A tyrosine in a glycine-rich loop marks one part of this binding site, with tryptophans, phenylalanines and a few acidic residues elsewhere on its surface. The target is the EC65 protein from Colletotrichum, and the binder is an 83-residue minibinder.

Target sequence: MKLSIIATIAAVAITSTEACAKYKTCWCERSNFMYQGKLQDNIAWDKDTVNACVDLGAAGYYGQNFEECHRYKESFLAFIPPKAINNCDWTKKCQSVGATTGYCRDKI

Starting binder: DEEIVERVVEKAQELIDNGKLPKPSSPDEVVVFIVDKNGNITPIIVKKSEKEKLKEKLNVVYSQAMVRDKDGKSFRINILTLQ

Structure prediction before any mutation:
Amino acid sequence: MKLSIIATIAAVAITSTEACAKYKTCWCERSNFMYQGKLQDNIAWDKDTVNACVDLGAAGYYGQNFEECHRYKESFLAFIPPKAINNCDWTKKCQSVGATTGYCRDKI
Amino acid sequence: DEEIVERVVEKAQELIDNGKLPKPSSPDEVVVFIVDKNGNITPIIVKKSEKEKLKEKLNVVYSQAMVRDKDGKSFRINILTLQ
Repeated sequence: MKLSIIATIAAVAITSTEACAKYKTCWCERSNFMYQGKLQDNIAWDKDTVNACVDLGAAGYYGQNFEECHRYKESFLAFIPPKAINNCDWTKKCQSVGATTGYCRDKI
Repeated sequence: DEEIVERVVEKAQELIDNGKLPKPSSPDEVVVFIVDKNGNITPIIVKKSEKEKLKEKLNVVYSQAMVRDKDGKSFRINILTLQ
């Protein structure tokens, strides 16, 4: 009768892997859909990346075989730091345009 | 139809593995695999607006497939099959 609430501690340990940080380059992914009878996971999704990138950065190819959103470069005002992309905000933006999640690389 | 897509995936995977898949140099461009009437498969870079116009033609079938790079990252390729 006193088997109450120990399960809540395990959930806290999982959250430690998703720290928010600033990144140079990000992209959206779709997961958990069927294609030709096979479950698909972690598929980079260019359309979502481009849509999520509007007003955040420059969409294009930055070394991967799929499109990424790269932070805007500061080119004419050297004392203004370049915009960075927060991976937590990026993930929400990806979800808002229909993606499952977002990922980023090149931590600042 | 599925057979054509499978052949494009095989060609795309070969190009990826050999580092020969073209990459666009501007945000207005995209890679498209063209399958001609003889079954020849050619990757080309076109403007995104031109891709959209080509998708609307009656003699063109648009499809997409998933491929994987050397690092294990999966992404989609664009396929335009000429009838």

All structures here are predicted, and every effect on binding is a judgment computed from them, not a measurement. Substitutions are always in the binder, and the residues they touch belong to the target.

## Trial 1: Position 23

Proline goes in place of Lys23, a loop residue that hydrogen-bonds to the backbone of the target's Gly63. The calculation strongly disfavors it. The binder can no longer be placed reliably, which suggests that the starting interface depends on this bond or on the loop's shape.

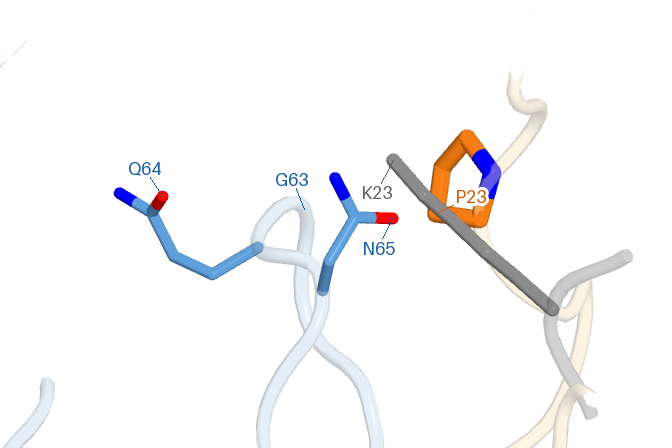
Proline in place of Lys23, with the old side chain gray, the new one orange, and target Gly63, Gln64 and Asn65 blue. The close-ups each come from a single predicted structure, whose polar contacts are dashed; the text goes by what most predictions agree on, which may be fewer bonds.

## Trial 2: Positions 23 and 65

Asparagine in place of Lys23 comes with isoleucine in place of Ala65, which grazes the target's Tyr35 from strand 3. The pair comes out far behind in the prediction. Again the binding arrangement is uncertain. Losing the lysine may be the shared cause, though the isoleucine could contribute.

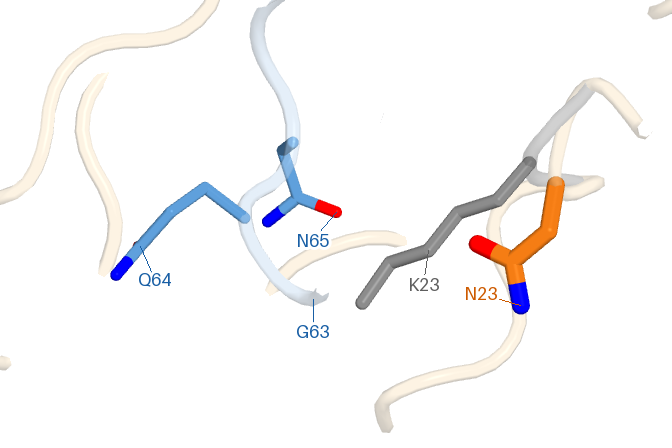
Asparagine in place of Lys23, overlaid on the earlier design's pose, with target Gly63, Gln64 and Asn65.

## Trial 3: Positions 74 and 76

Strand 4 takes glycine in place of Ser74 and phenylalanine in place of Arg76. The serine rests against the target's Ile43 and pairs backbones with Ala44, while the arginine lies against Trp45. Together the substitutions are expected to help, and this becomes the running best.

Gly74 makes backbone hydrogen bonds with both Asn42 and Ala44, and Phe76 covers Ile43 and Trp45. Elsewhere, the binder's Pro27 gains contacts with Tyr61 and Tyr62, its Val30 meets Tyr61, and its Gln64 loses a bond to Tyr35. Closer strand pairing and a ring on a nonpolar patch are both plausible causes, which this trial cannot separate.

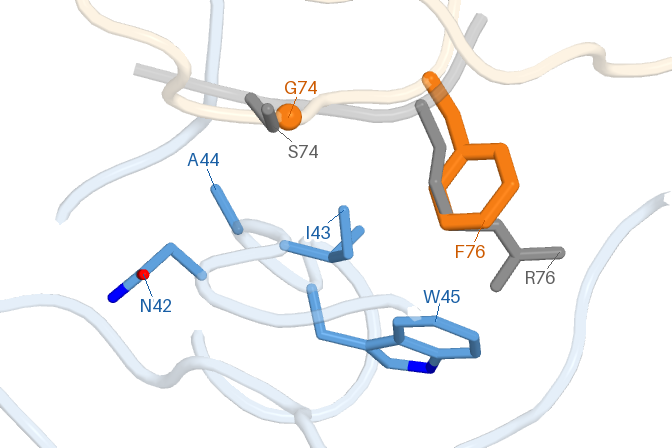
Phenylalanine in place of Arg76 and glycine in place of Ser74, with target Asn42, Ile43, Ala44 and Trp45.

## Trial 4: Position 21

Serine is tried in place of Leu21, a loop residue that only brushes the target's Asn65. The prediction hardly moves, and leucine stays. Serine touches Asn65 just as lightly, so there is probably little to lose here, although the binder's Pro24 slips off Tyr61.

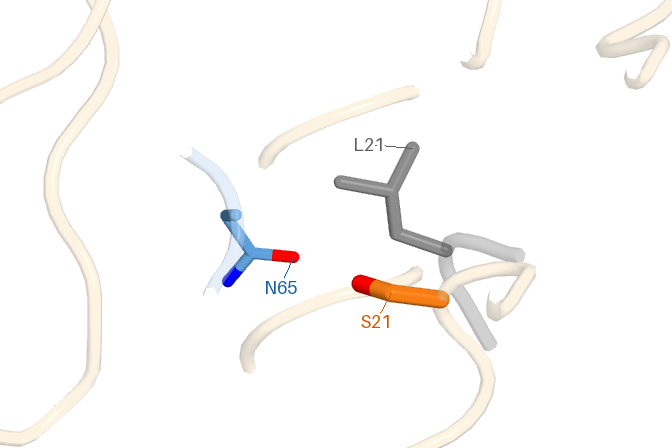
Serine in place of Leu21, beside target Asn65.

## Trial 5: Position 48

Helix 2 receives serine in place of Lys48, which forms a salt bridge with the target's Glu67, leans on Tyr61 and hydrogen-bonds to the Ala59 backbone. The variant comes out level in the prediction and is not kept. Only a faint touch on Tyr61 remains, so the lysine's contacts appear dispensable when the rest is intact.

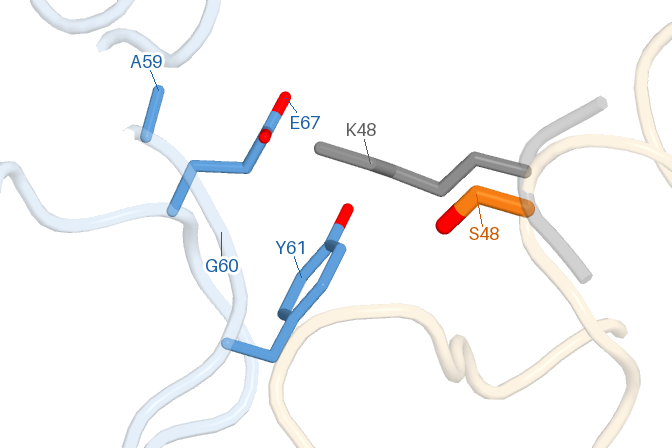
Serine in place of Lys48, with target Ala59, Tyr61 and Glu67.

## Trial 6: Positions 21 and 30

This trial puts tryptophan in place of Leu21, at the edge of the target's Asn65, and isoleucine in place of Val30, which meets Tyr61 from strand 1. The calculation shows no preference, and the running best stands. Trp21 lies against Asn65 and hydrogen-bonds to it, and Ile30 stays on Tyr61. The binder's Pro24 loses Tyr61, perhaps offsetting the gain.

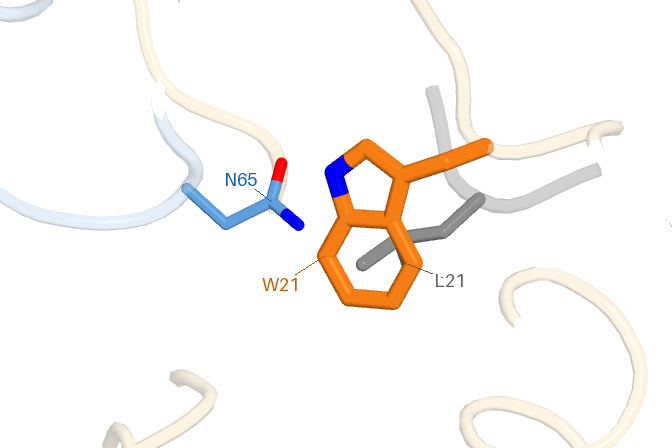
Tryptophan in place of Leu21, beside target Asn65.

## Trial 7: Positions 48 and 68

Leucine in place of Lys48, the partner of the target's Glu67, accompanies isoleucine in place of Arg68, a strand 3 residue that hydrogen-bonds to Gln40 and the Asp41 backbone. This is expected to hurt badly. Leu48 retains only Tyr61, and Ile68 scarcely reaches Gln40. Removing two sets of polar contacts together may cost much more than removing the lysine's alone.

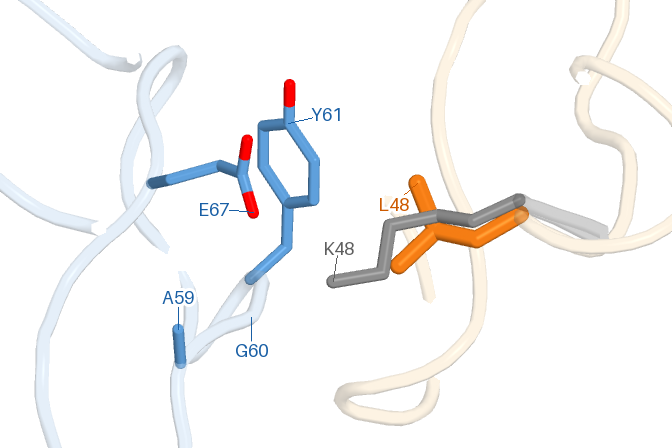
Leucine in place of Lys48, with target Ala59, Tyr61 and Glu67.

## Trial 8: Position 24

Leucine goes in place of Pro24, a loop residue resting on the target's Tyr61. Predicted binding is about unchanged, and proline stays. Leucine rests on the same ring, suggesting that either nonpolar side chain serves.

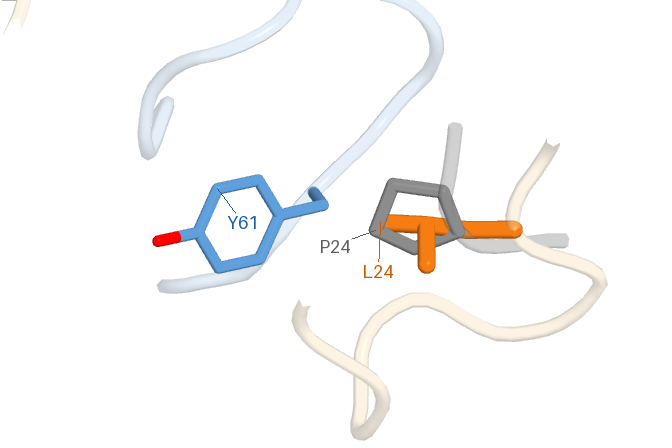
Leucine in place of Pro24, beside target Tyr61.

## Trial 9: Position 74

The substitution is tyrosine in place of Gly74, whose backbone pairs with the target's Asn42 and Ala44. It comes out behind in the prediction. Tyr74 keeps the pairing, contacts Ile43 and Gln40, and hydrogen-bonds to the latter, but the binder's Arg68 loses its bonds to Gln40 and Asp41. The bulky ring may crowd this corner despite adding contacts.

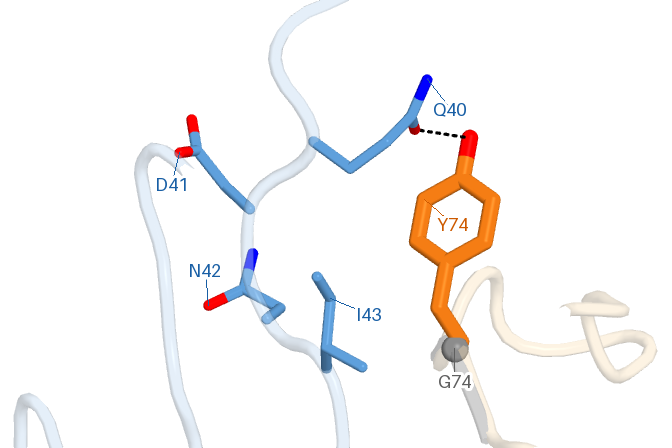
Tyrosine in place of Gly74, with target Gln40, Asp41, Asn42 and Ile43.

## Trial 10: Positions 48 and 73

Glutamate in place of Lys48 is paired with isoleucine in place of Lys73. The first lysine bridges to the target's Glu67, while the second, on strand 4, lies against Phe66 and forms a salt bridge with Glu29. The calculation disfavors the pair.

Glu48 only skims Tyr61, Ile73 sits against Trp27 and Phe66, and the binder's Phe76 loses Ile43. Repulsion between Glu48 and Glu67 is a plausible cause, but neither substitution is tested alone.

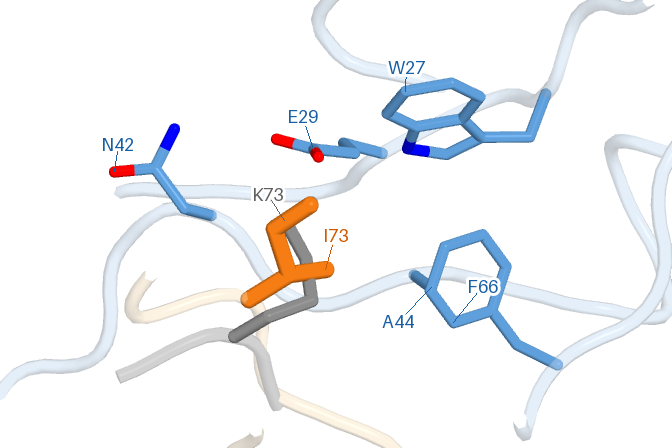
Isoleucine in place of Lys73, with target Trp27, Glu29 and Phe66.

## Trial 11: Positions 21 and 66

Isoleucine goes in place of Leu21, near the target's Asn65, and glutamine in place of Met66, which nestles among Phe33, Tyr35, Gln40 and Ile43 from strand 3. The combination is expected to hurt. Ile21 remains marginal, while Gln66 gains hydrogen bonds with Tyr35 and Gln40 but loses Phe33. A polar amide probably suits this largely nonpolar pocket less well, though its effect is not isolated.

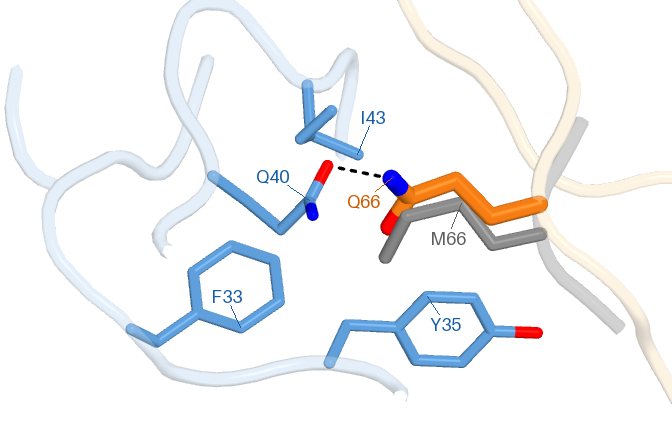
Glutamine in place of Met66, with target Phe33, Tyr35, Gln40 and Ile43.

## Trial 12: Position 68

Phenylalanine is tried in place of Arg68, which hydrogen-bonds to the target's Gln40 and Asp41. The prediction is roughly a tie, and arginine stays. The ring settles on Ile43, so nonpolar contact may make up for the lost bonds.

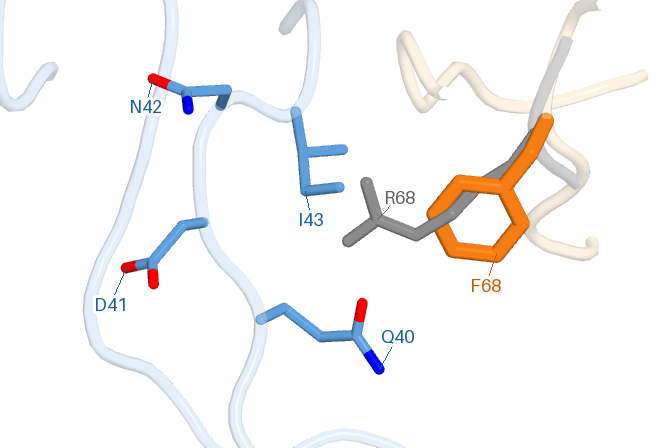
Phenylalanine in place of Arg68, with target Gln40, Asp41 and Ile43.

## Trial 13: Position 27

Glutamate goes in place of Pro27, a loop residue that fits against the target's Gly60 and Tyr62 and pairs backbones with Tyr61. The variant falls behind in the prediction. Glu27 merely grazes Ala58, Ala59 and Gly60, and the binder's Phe75 loses Phe66. Proline's rigidity probably holds the loop in position for the backbone bond.

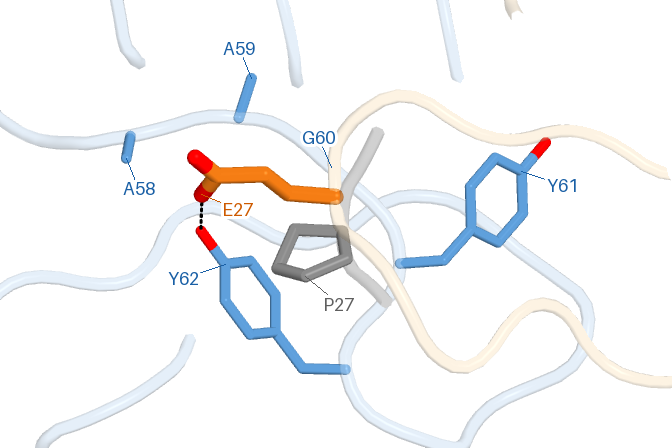
Glutamate in place of Pro27, with the target stretch from Ala58 to Tyr62.

## Trial 14: Position 73

Strand 4 takes leucine in place of Lys73, which contacts the target's Phe66 and bridges to Glu29. The calculation favors it, making it the running best. Leu73 gives up the salt bridge but still touches both residues and adds Trp27. The binder's Leu21 also closes on Asn65, and the backbone of its Pro22 hydrogen-bonds there. Nonpolar contact with the aromatic rings seems to be worth more than the charge pair.

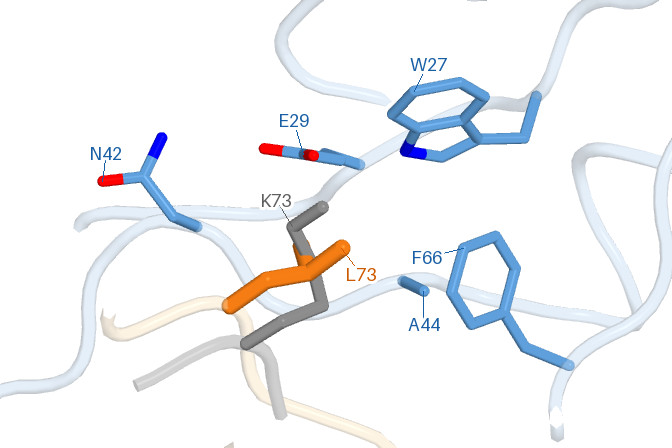
Leucine in place of Lys73, with target Trp27, Glu29 and Phe66.

## Trial 15: Position 23

Proline in place of Lys23 returns, on a design where the lysine lightly touches the target's Gly63 and Asn65. This time it is expected neither to help nor to hurt, and it is not kept. Pro23 brushes Gly63, and the binder's Pro22 loses its bond to Asn65. The contrast with trial 1 suggests that the revised strand 4 makes the interface less reliant on this loop position.

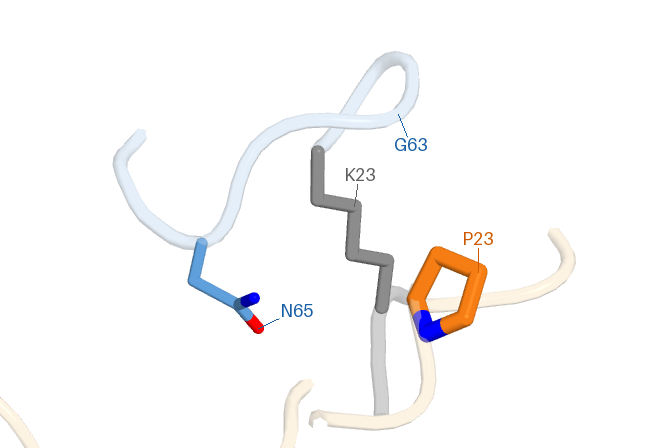
Proline in place of Lys23, with target Gly63 and Asn65.

## Trial 16: Positions 31 and 48

Isoleucine goes in place of Val31, which just reaches the target's Asn65 from strand 1, and tyrosine in place of Lys48, which contacts Tyr61 and Glu67. The pair is disfavored by the calculation. Ile31 stays peripheral, and Tyr48 finds no lasting partner. Since serine is tolerated at position 48 in trial 5, the lost contacts alone do not explain this result.

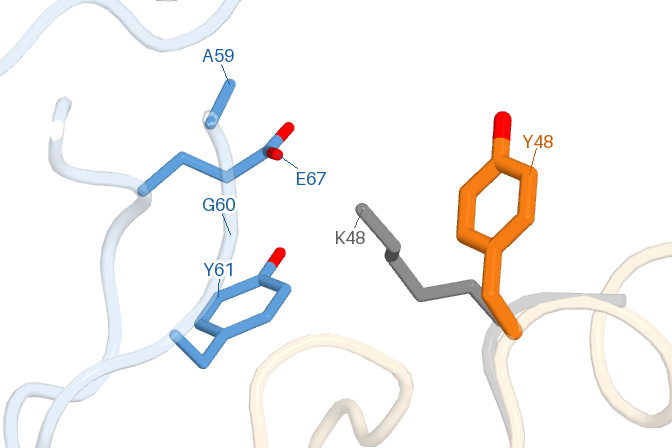
Tyrosine in place of Lys48, with target Ala59, Tyr61 and Glu67.

## The resulting design

The overall best comes from trial 14 and is far ahead of the start in the prediction. It carries leucine in place of Lys73, glycine in place of Ser74 and phenylalanine in place of Arg76, and its interface is modelled with confidence.

Final binder: DEEIVERVVEKAQELIDNGKLPKPSSPDEVVVFIVDKNGNITPIIVKKSEKEKLKEKLNVVYSQAMVRDKDGLGFFINILTLQ

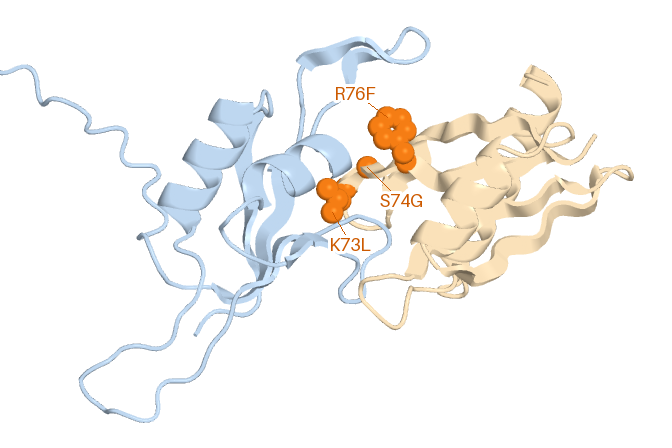
The final complex, with the target pale blue, the binder pale orange, and side chains that differ from the start as orange spheres.

## What this target wants

The predictions favor a binder whose strand 4 combines backbone pairing with nonpolar cover. Leucine at 73 meets the target's Trp27 and Phe66, glycine at 74 pairs with Asn42 and Ala44, and phenylalanine at 75 contacts Asn65 and Phe66. Phenylalanine at 76, introduced together with the glycine, covers Tyr35, Ile43 and Trp45. Beyond this strand, they favor keeping proline at 27 against the target's Tyr61 loop and, less certainly, methionine at 66 beside Phe33.

Binder positions 21, 24 and 30 appear tolerant, while tolerance at 23 depends on the rest of the interface. The binder's Lys48 accepts serine and its Arg68 accepts phenylalanine, but replacing both with aliphatic residues is strongly disfavored. The predictions also argue against a bulky ring at 74 and glutamate at 27 and, from paired substitutions only, against glutamine at 66 and glutamate or tyrosine at 48.